User: An arginine near the end of a helix stands out in this site on a putative esterase/lipase from the Terrabacteria group. The binder is a nanobody, with residues numbered sequentially along each chain.

Target: MNAHSILPGAEPFFFEGNEVGVLVSHGFTGTTQSVRFLGEVLAQKGGFTVIGPRLKGHGTTPQDMAESTAADWIASVEDAMQTLQKRCKKLFITGL

Starting nanobody: QVQLVETGGGLVQAGGSLRLSCAASGNTSGITRMGWYRQAPGKQRELVAAIMSSGRPNYADSVQGRFTISRDNAKNAVYLQMNSLTPEDTAVYFCNAEDVLRRLRGDDYEYWGQGTQVTVSS

In silico complex, binder last:
Amino acid sequence: MNAHSILPGAEPFFFEGNEVGVLVSHGFTGTTQSVRFLGEVLAQKGGFTVIGPRLKGHGTTPQDMAESTAADWIASVEDAMQTLQKRCKKLFITGL
Amino acid sequence: QVQLVETGGGLVQAGGSLRLSCAASGNTSGITRMGWYRQAPGKQRELVAAIMSSGRPNYADSVQGRFTISRDNAKNAVYLQMNSLTPEDTAVYFCNAEDVLRRLRGDDYEYWGQGTQVTVSS
């Protein structure tokens, strides 16, 4: 359970498109806000299915960040990848 | 909170057809994928067919060409037309729905119906 509220603009995003999936990851010093425009362009111009996970501990509070680990961050990306795998036949990852 | 209710299961002779229906109720606006899984005695639950909100379907190899999934987004319903049934299709069929944004927020995101029995006799 995550007791920390997600900051405005740091919400995860998902844009349903075709069978080509793109995971757009933000950096561990940022939030989904830093990559949202890229995600939108990929979905709108490329027609791709796009997912933008929020890394655990990011986009909330410094305490939440301090309580999270690199394993948590990797798990956030893996969970998003599993979501794409159910929906898409080709997967790509990009990020900052 | 989403509830899924299946109908249409039953007993049918080999070569016959059945149509399964699943209606979703509750907070359904975030559902992106609906579908059908089945579980035969002694086997693991397996995907039968899934359909995206766009209408794009995906089928297990064992049912390709015989089963057709469709979706009515306005009614929040998914349907499975099952033709050319064989005894190997005998299973409990479960309706499934997923909400991707809830998954990404770490919330409960996956919903299952209670299942409906399909039995194909020879």
């Amino acid at each position: 359970m995550n007791a920390h509220s997600i900051l405005p603009g740091a919400e995860p995003f998902f844009f349903e498109g075709n069978e080509v999936g793109v995971l757009v990851s933000h950096g561990f010093t940022g939030t989904t806000q830093s990559v949202r425009f890229l995600g939108e362009v990929l979905a709108q111009k490329g027609g791709f299915t796009v997912i933008g996970p929020r890394l655990k501990g990011h986009g909330t509070t410094p305490q939440d960040m301090a309580e999270s680990t690199a394993a948590d961050w990797i798990a956030s990306v893996e969970d998003a990848m599993q979501t794409l795998q159910k929906r898409c036949k080709k997967l790509f990852i990009t990020g900052l | 909170q989403v509830q899924l209710v299946e109908t249409g299961g039953g007993l049918v002779q080999a070569g016959g057809s059945l149509r399964l229906s699943c209606a979703a109720s509750g907070n359904t606006s975030g559902i992106t994928r609906m579908g059908w899984y089945r579980q035969a005695p002694g086997k693991q639950r397996e995907l039968v067919a899934a359909i995206m909100s766009s209408g794009r379907p995906n089928y297990a190899d064992s049912v390709q060409g015989r089963f057709t999934i469709s979706r009515d987004n306005a009614k929040n319903a998914v349907y499975l037309q099952m033709n050319s049934l064989t005894p190997e299709d005998t299973a409990v069929y479960f309706c499934n729905a997923e909400d991707v944004l809830r998954r990404l927020r770490g919330d409960d995101y996956e919903y299952w119906g209670q299942g409906t029995q399909v039995t194909v006799s020879s």

How do they meet?

Advisor: All structures and binding outcomes here come from a model's predictions, with nothing measured experimentally. That arginine, target Arg87, and its neighbour Lys86 form salt bridges with binder Glu98. The binder's CDR3 also covers a hydrophobic patch around target Phe14, while CDR2 meets the target loop from Glu16 to Glu19.

User: With this binder as the template, what do S54E and L104Q do?

Advisor: Predicted affinity is far lower, with no reliable pose. Binder Leu104 rests against target Pro12 and Ile51, and Ser54 grazes target Glu16. Glutamine may suit that greasy patch poorly, and glutamate may repel Glu16.

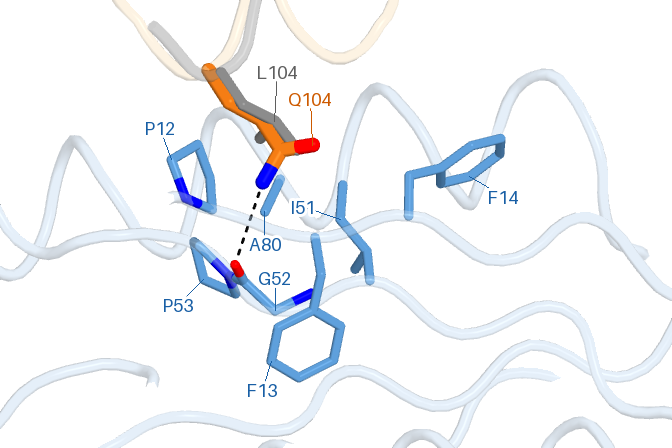
L104Q near target Pro12 and Ile51, with the old side chain gray, the new one orange and target residues blue. These views use one predicted model apiece and draw its polar contacts as dashes; the text goes by what most predictions agree on, which may be fewer bonds.

User: What about S54Y with E110Y?

Advisor: By the model, this mutant is much less likely to bind, and its placement is uncertain. Losing binder Glu110's salt bridge to target Lys86 could hurt, as could added bulk beside target Glu16.

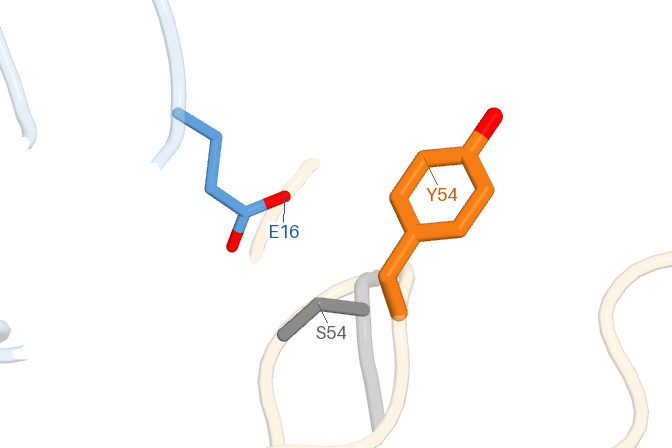
S54Y beside target Glu16, with the mutant laid onto the template's pose.

User: And L101M?

Advisor: Predicted affinity is higher, so this becomes the template. Binder Leu101 touches target Phe13, whereas methionine also reaches Pro12, perhaps through its flexibility. Binder Arg105 gives up its own contact with that proline.

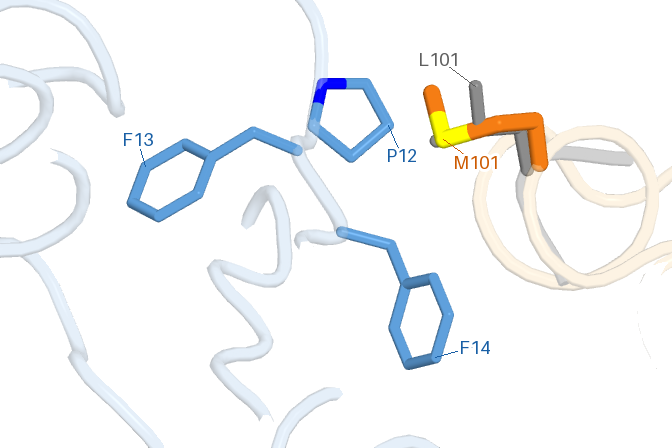
L101M with target Pro12, Phe13 and Phe14.

User: How do S53F and L104Y fare?

Advisor: They make binding far less likely, by the model, and no dependable pose emerges. Phenylalanine cannot keep binder Ser53's hydrogen bond to target Glu16, and tyrosine may be too large for leucine's place against target Pro12 and Ile51.

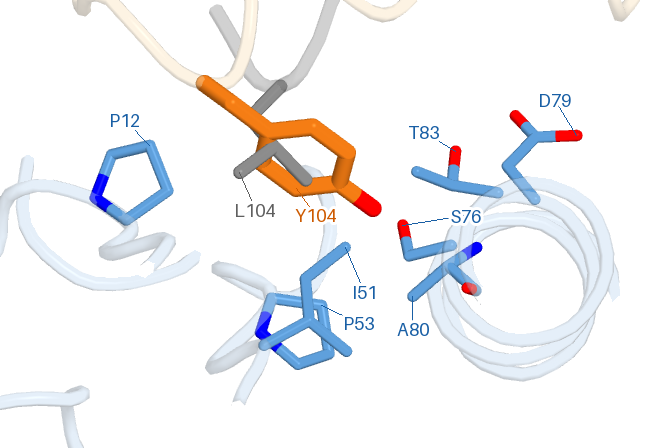
L104Y among target Pro12, Ile51 and Asp79.

User: What happens with R56K and V100F?

Advisor: Predicted affinity falls sharply, leaving the pose unresolved. Binder Arg56 hydrogen-bonds to the backbone of target Gly17 and Arg87, a span that lysine's single amine may not manage. Binder Val100 sits against target Phe14 and Thr83, where a ring might not fit.

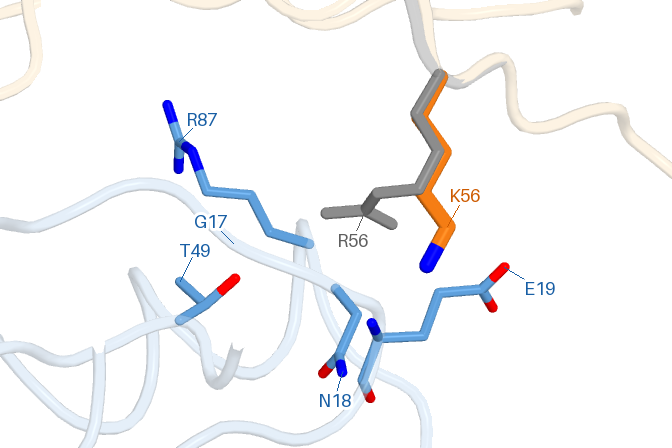
R56K near target Gly17 and Arg87, with the mutant laid onto the template's pose.

User: And S53H with E110L?

Advisor: The model finds this mutant much less likely to bind and cannot place it reliably. The changes remove the serine hydroxyl bonded to target Glu16 and the acid paired with target Lys86. Either loss could matter.

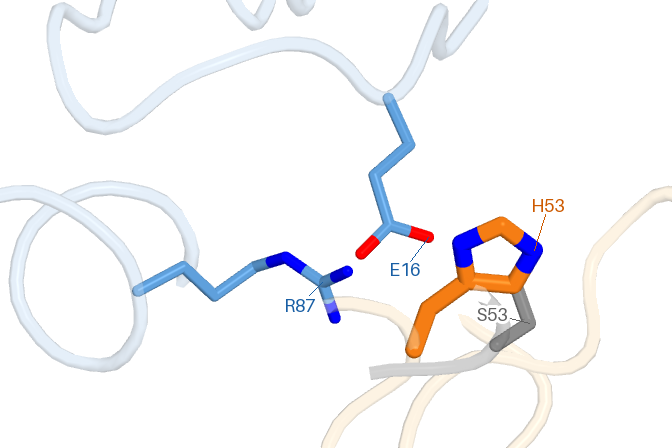
S53H with target Glu16 and Arg87.

User: What do R33Y and S53R do?

Advisor: Together they raise predicted affinity, and both enter the template. Binder Tyr33 lies against target Lys86 and Arg87 as arginine did, plausibly with less charge repulsion. Binder Arg53 only brushes target Glu16, losing serine's hydrogen bond, while binder Asn58 and Tyr59 gain hydrogen bonds to target Lys86 and Lys89, respectively. Neither change can take the credit alone.

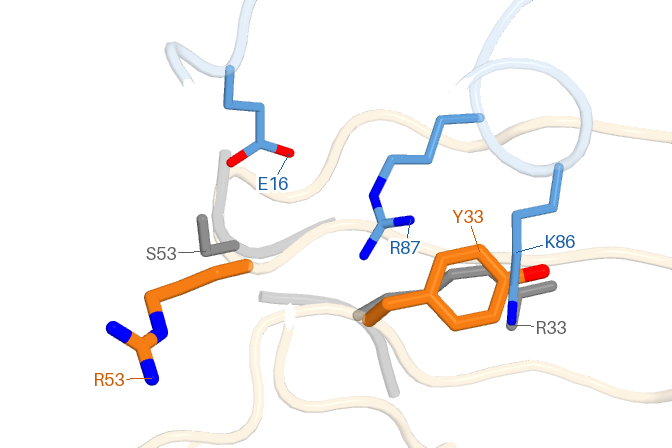
R33Y and S53R with target Glu16, Lys86 and Arg87.

User: How about M52S with R103G?

Advisor: Predicted affinity is lower. Binder Ser52 hydrogen-bonds to target Glu16 but lacks methionine's contact with Arg87. Glycine forfeits binder Arg103's salt bridge to target Asp79 and its hydrogen bonds to Gln82 and Thr83. These losses seem to outweigh the gain.

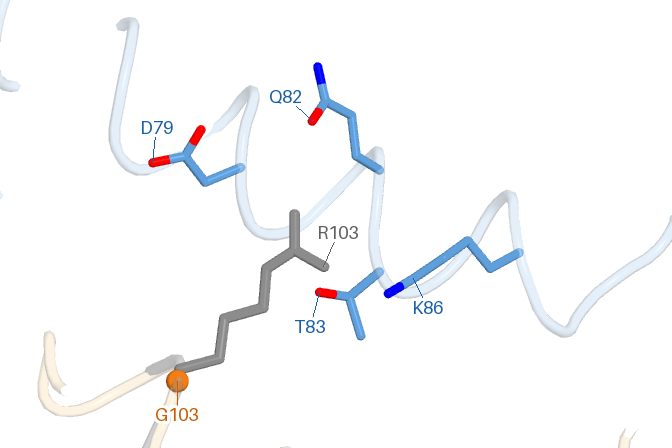
R103G with target Asp79, Gln82, Thr83 and Lys86.

User: What does R56Q do?

Advisor: Binding becomes far less likely, by the model. Binder Gln56 still touches target Asn18, but arginine's hydrogen bonds to the backbone of target Gly17, Asn18 and Arg87 disappear. New packing elsewhere apparently cannot replace them.

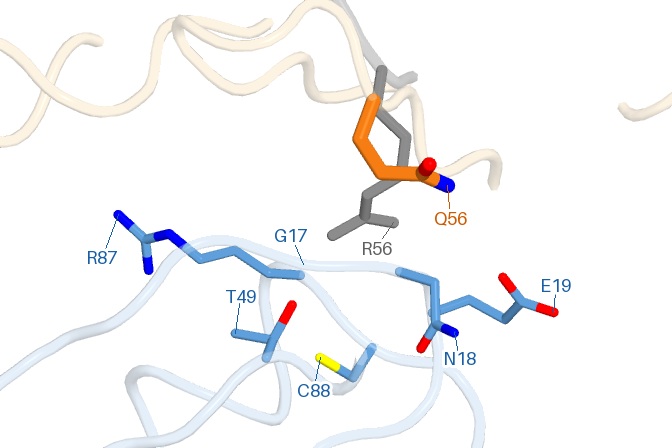
R56Q with target Gly17, Asn18 and Arg87.

User: And S54G with E110K?

Advisor: This pair has much lower predicted affinity. Binder Gly54 still hydrogen-bonds to target Glu16 through its backbone, but Lys110 puts a positive charge beside target Lys86 in place of a salt bridge. Repulsion is a plausible cause, though glycine may also loosen CDR2.

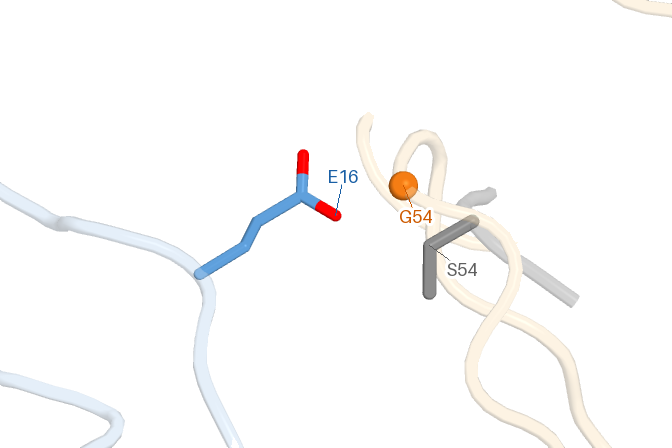
S54G beside target Glu16.

User: What about R56E?

Advisor: Predicted affinity is lower, though the drop is smaller than with glutamine. The backbone hydrogen bonds vanish again, but binder Glu56 forms a salt bridge with target Arg87, which may partly compensate. Meanwhile, binder Glu98 loses its bridge to that arginine, and Glu110 its bridge to target Lys86.

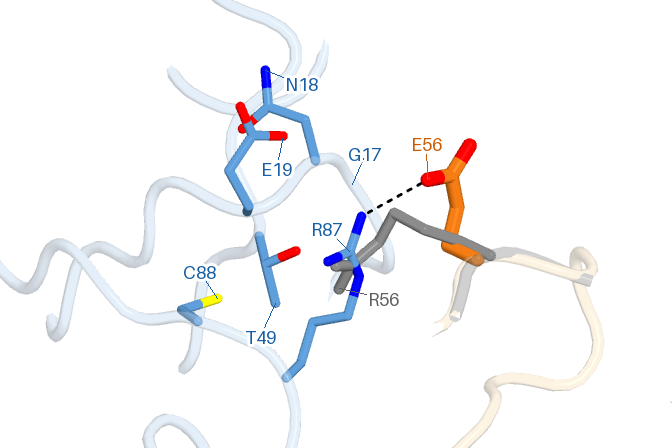
R56E with target Asn18, Glu19 and Arg87.

User: How do A50F and E98N fare?

Advisor: The mutant is far less likely to bind, by the model. Binder Ala50 hardly reaches target Lys86, while phenylalanine leans on target Arg87. However, neutral Asn98 loses the binder's salt bridges from that position to both residues, probably the larger effect.

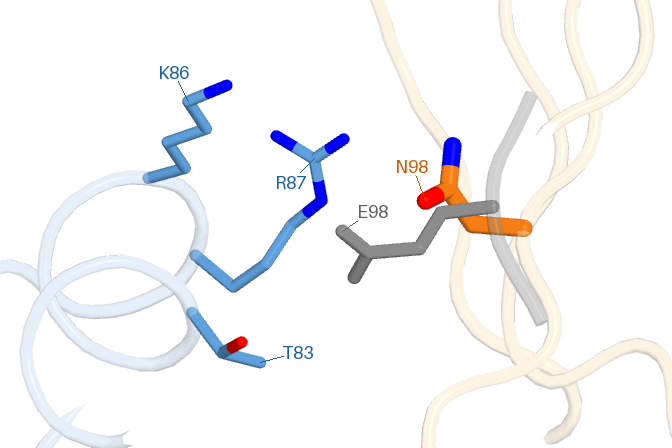
E98N with target Thr83, Lys86 and Arg87.

User: What happens with T32D and M101F?

Advisor: Predicted affinity rises, making this mutant the template. Binder Asp32 forms a salt bridge with target Arg87, which threonine only skims. Binder Phe101 settles against target Phe13 and Phe14, whereas methionine in the preceding template makes only glancing contacts. Charge pairing and aromatic packing may both contribute.

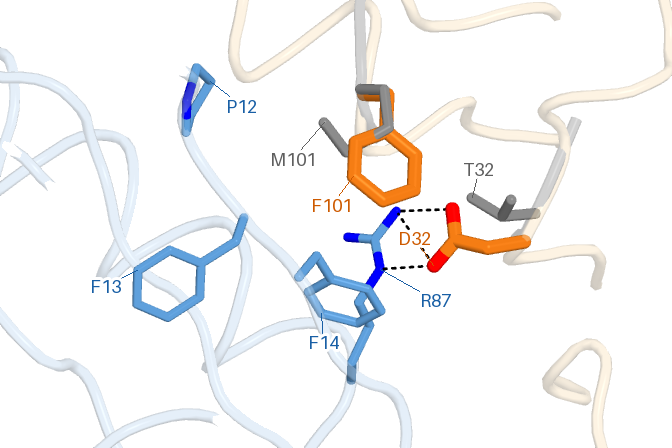
M101F and T32D with target Phe13, Phe14 and Arg87.

User: And E98D with L104W?

Advisor: Modelled affinity is far lower. The contacts don't readily explain it: binder Asp98 keeps the salt bridges, and Trp104 adds target Phe13 and Phe14 to leucine's partners. Binder Phe101 does lose target Phe14, which hints at crowding.

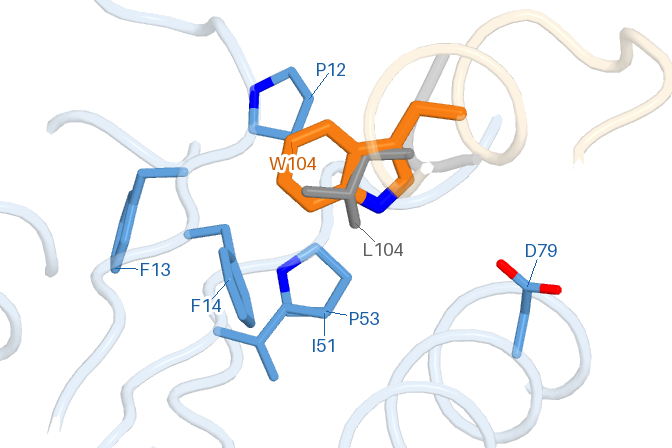
L104W with target Pro12, Phe13, Phe14 and Ile51.

User: What about V100F with R103L?

Advisor: By the model, binding is much less likely, with no trustworthy pose. Leucine cannot reproduce binder Arg103's polar bonds to target Asp79 and Thr83, and phenylalanine may overfill valine's space by target Phe14 and Arg87.

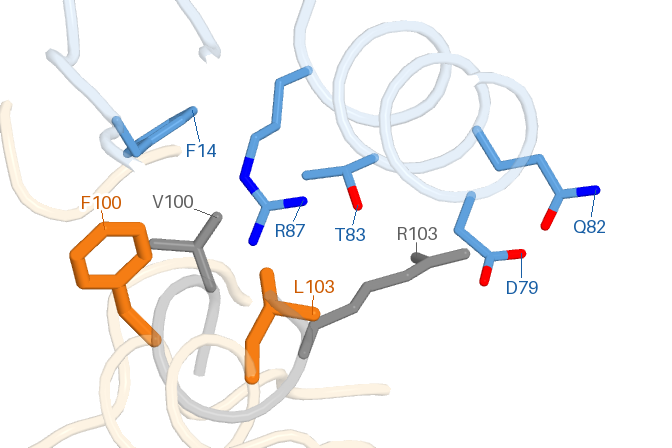
R103L and V100F with target Phe14, Asp79, Thr83 and Arg87.

User: What do D32T and R103V do?

Advisor: They lower predicted affinity greatly. Binder Thr32 offers target Arg87 a hydrogen bond instead of a salt bridge, and binder Val103 scarcely reaches target Asp79 and Thr83. New contacts with target Lys86 and Lys89 appear insufficient to compensate.

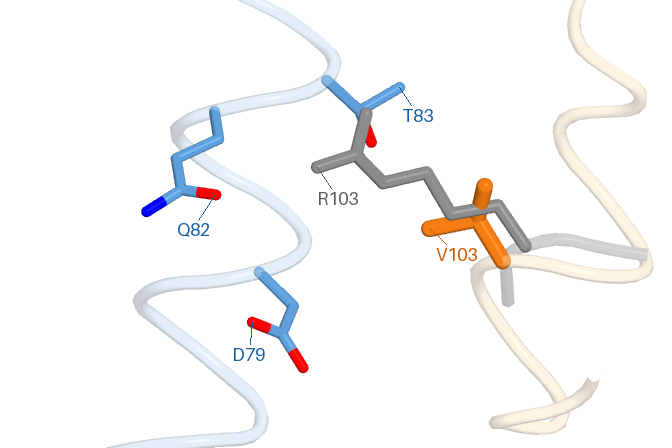
R103V with target Asp79, Gln82 and Thr83.

User: And Y33D with L104S?

Advisor: Predicted affinity is much lower, and the binder docks differently. Binder Asp33 trades tyrosine's packing for a salt bridge with target Arg87, while binder Ser104 loses target Ile51 and only grazes Pro12. Lost hydrophobic contact may explain the shift.

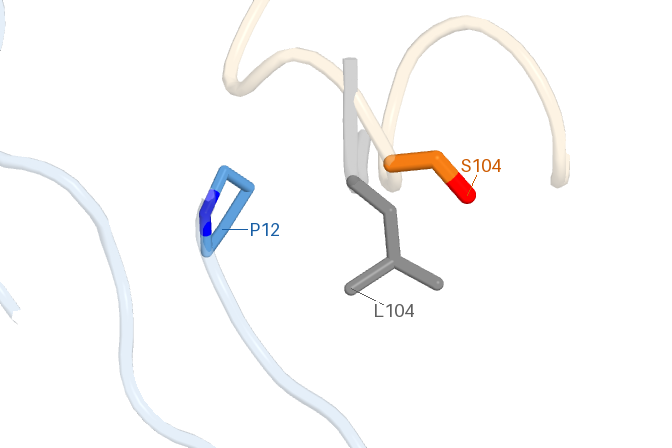
L104S near target Pro12, with the template binder laid onto the new pose.

User: Which design comes out best overall?

Advisor: The template carrying T32D, R33Y, S53R and L101F, the last by way of methionine. Its predicted affinity is far higher than the starting design's, and its interface is modelled with confidence.

Its sequence: QVQLVETGGGLVQAGGSLRLSCAASGNTSGIDYMGWYRQAPGKQRELVAAIMRSGRPNYADSVQGRFTISRDNAKNAVYLQMNSLTPEDTAVYFCNAEDVFRRLRGDDYEYWGQGTQVTVSS

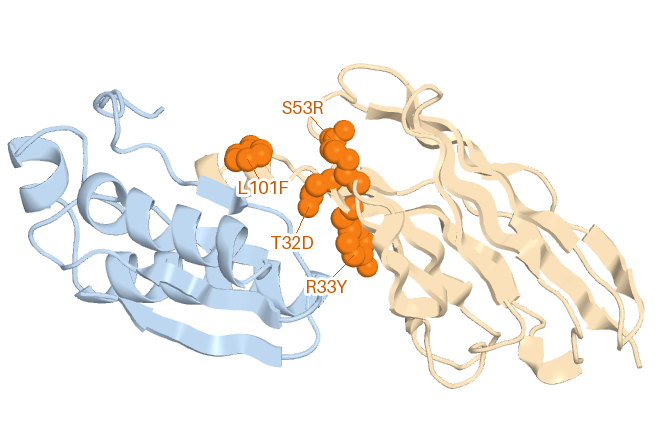
The final complex, with the target pale blue, the binder pale orange and side chains that differ from the start as orange spheres.

User: What does this target want from a binder?

Advisor: The predictions favor acids around target Lys86 and Arg87, supplied by binder Asp32, Glu98 and Glu110, with uncharged Tyr33 and Met52 packed alongside. They favor arginine at binder position 56, to bond with the target backbone, and at 103, to pair with target Asp79, plus a small serine at 54 for target Glu16. The hydrophobic patch of target Pro12, Phe13, Phe14 and Ile51 suits binder Val100, Phe101 and Leu104.

They argue against replacing binder Arg56 or Arg103, removing those acids, enlarging Val100, or making Leu104 polar or bulkier. The evidence is most direct for Arg56, since most other preferences are inferred from paired changes.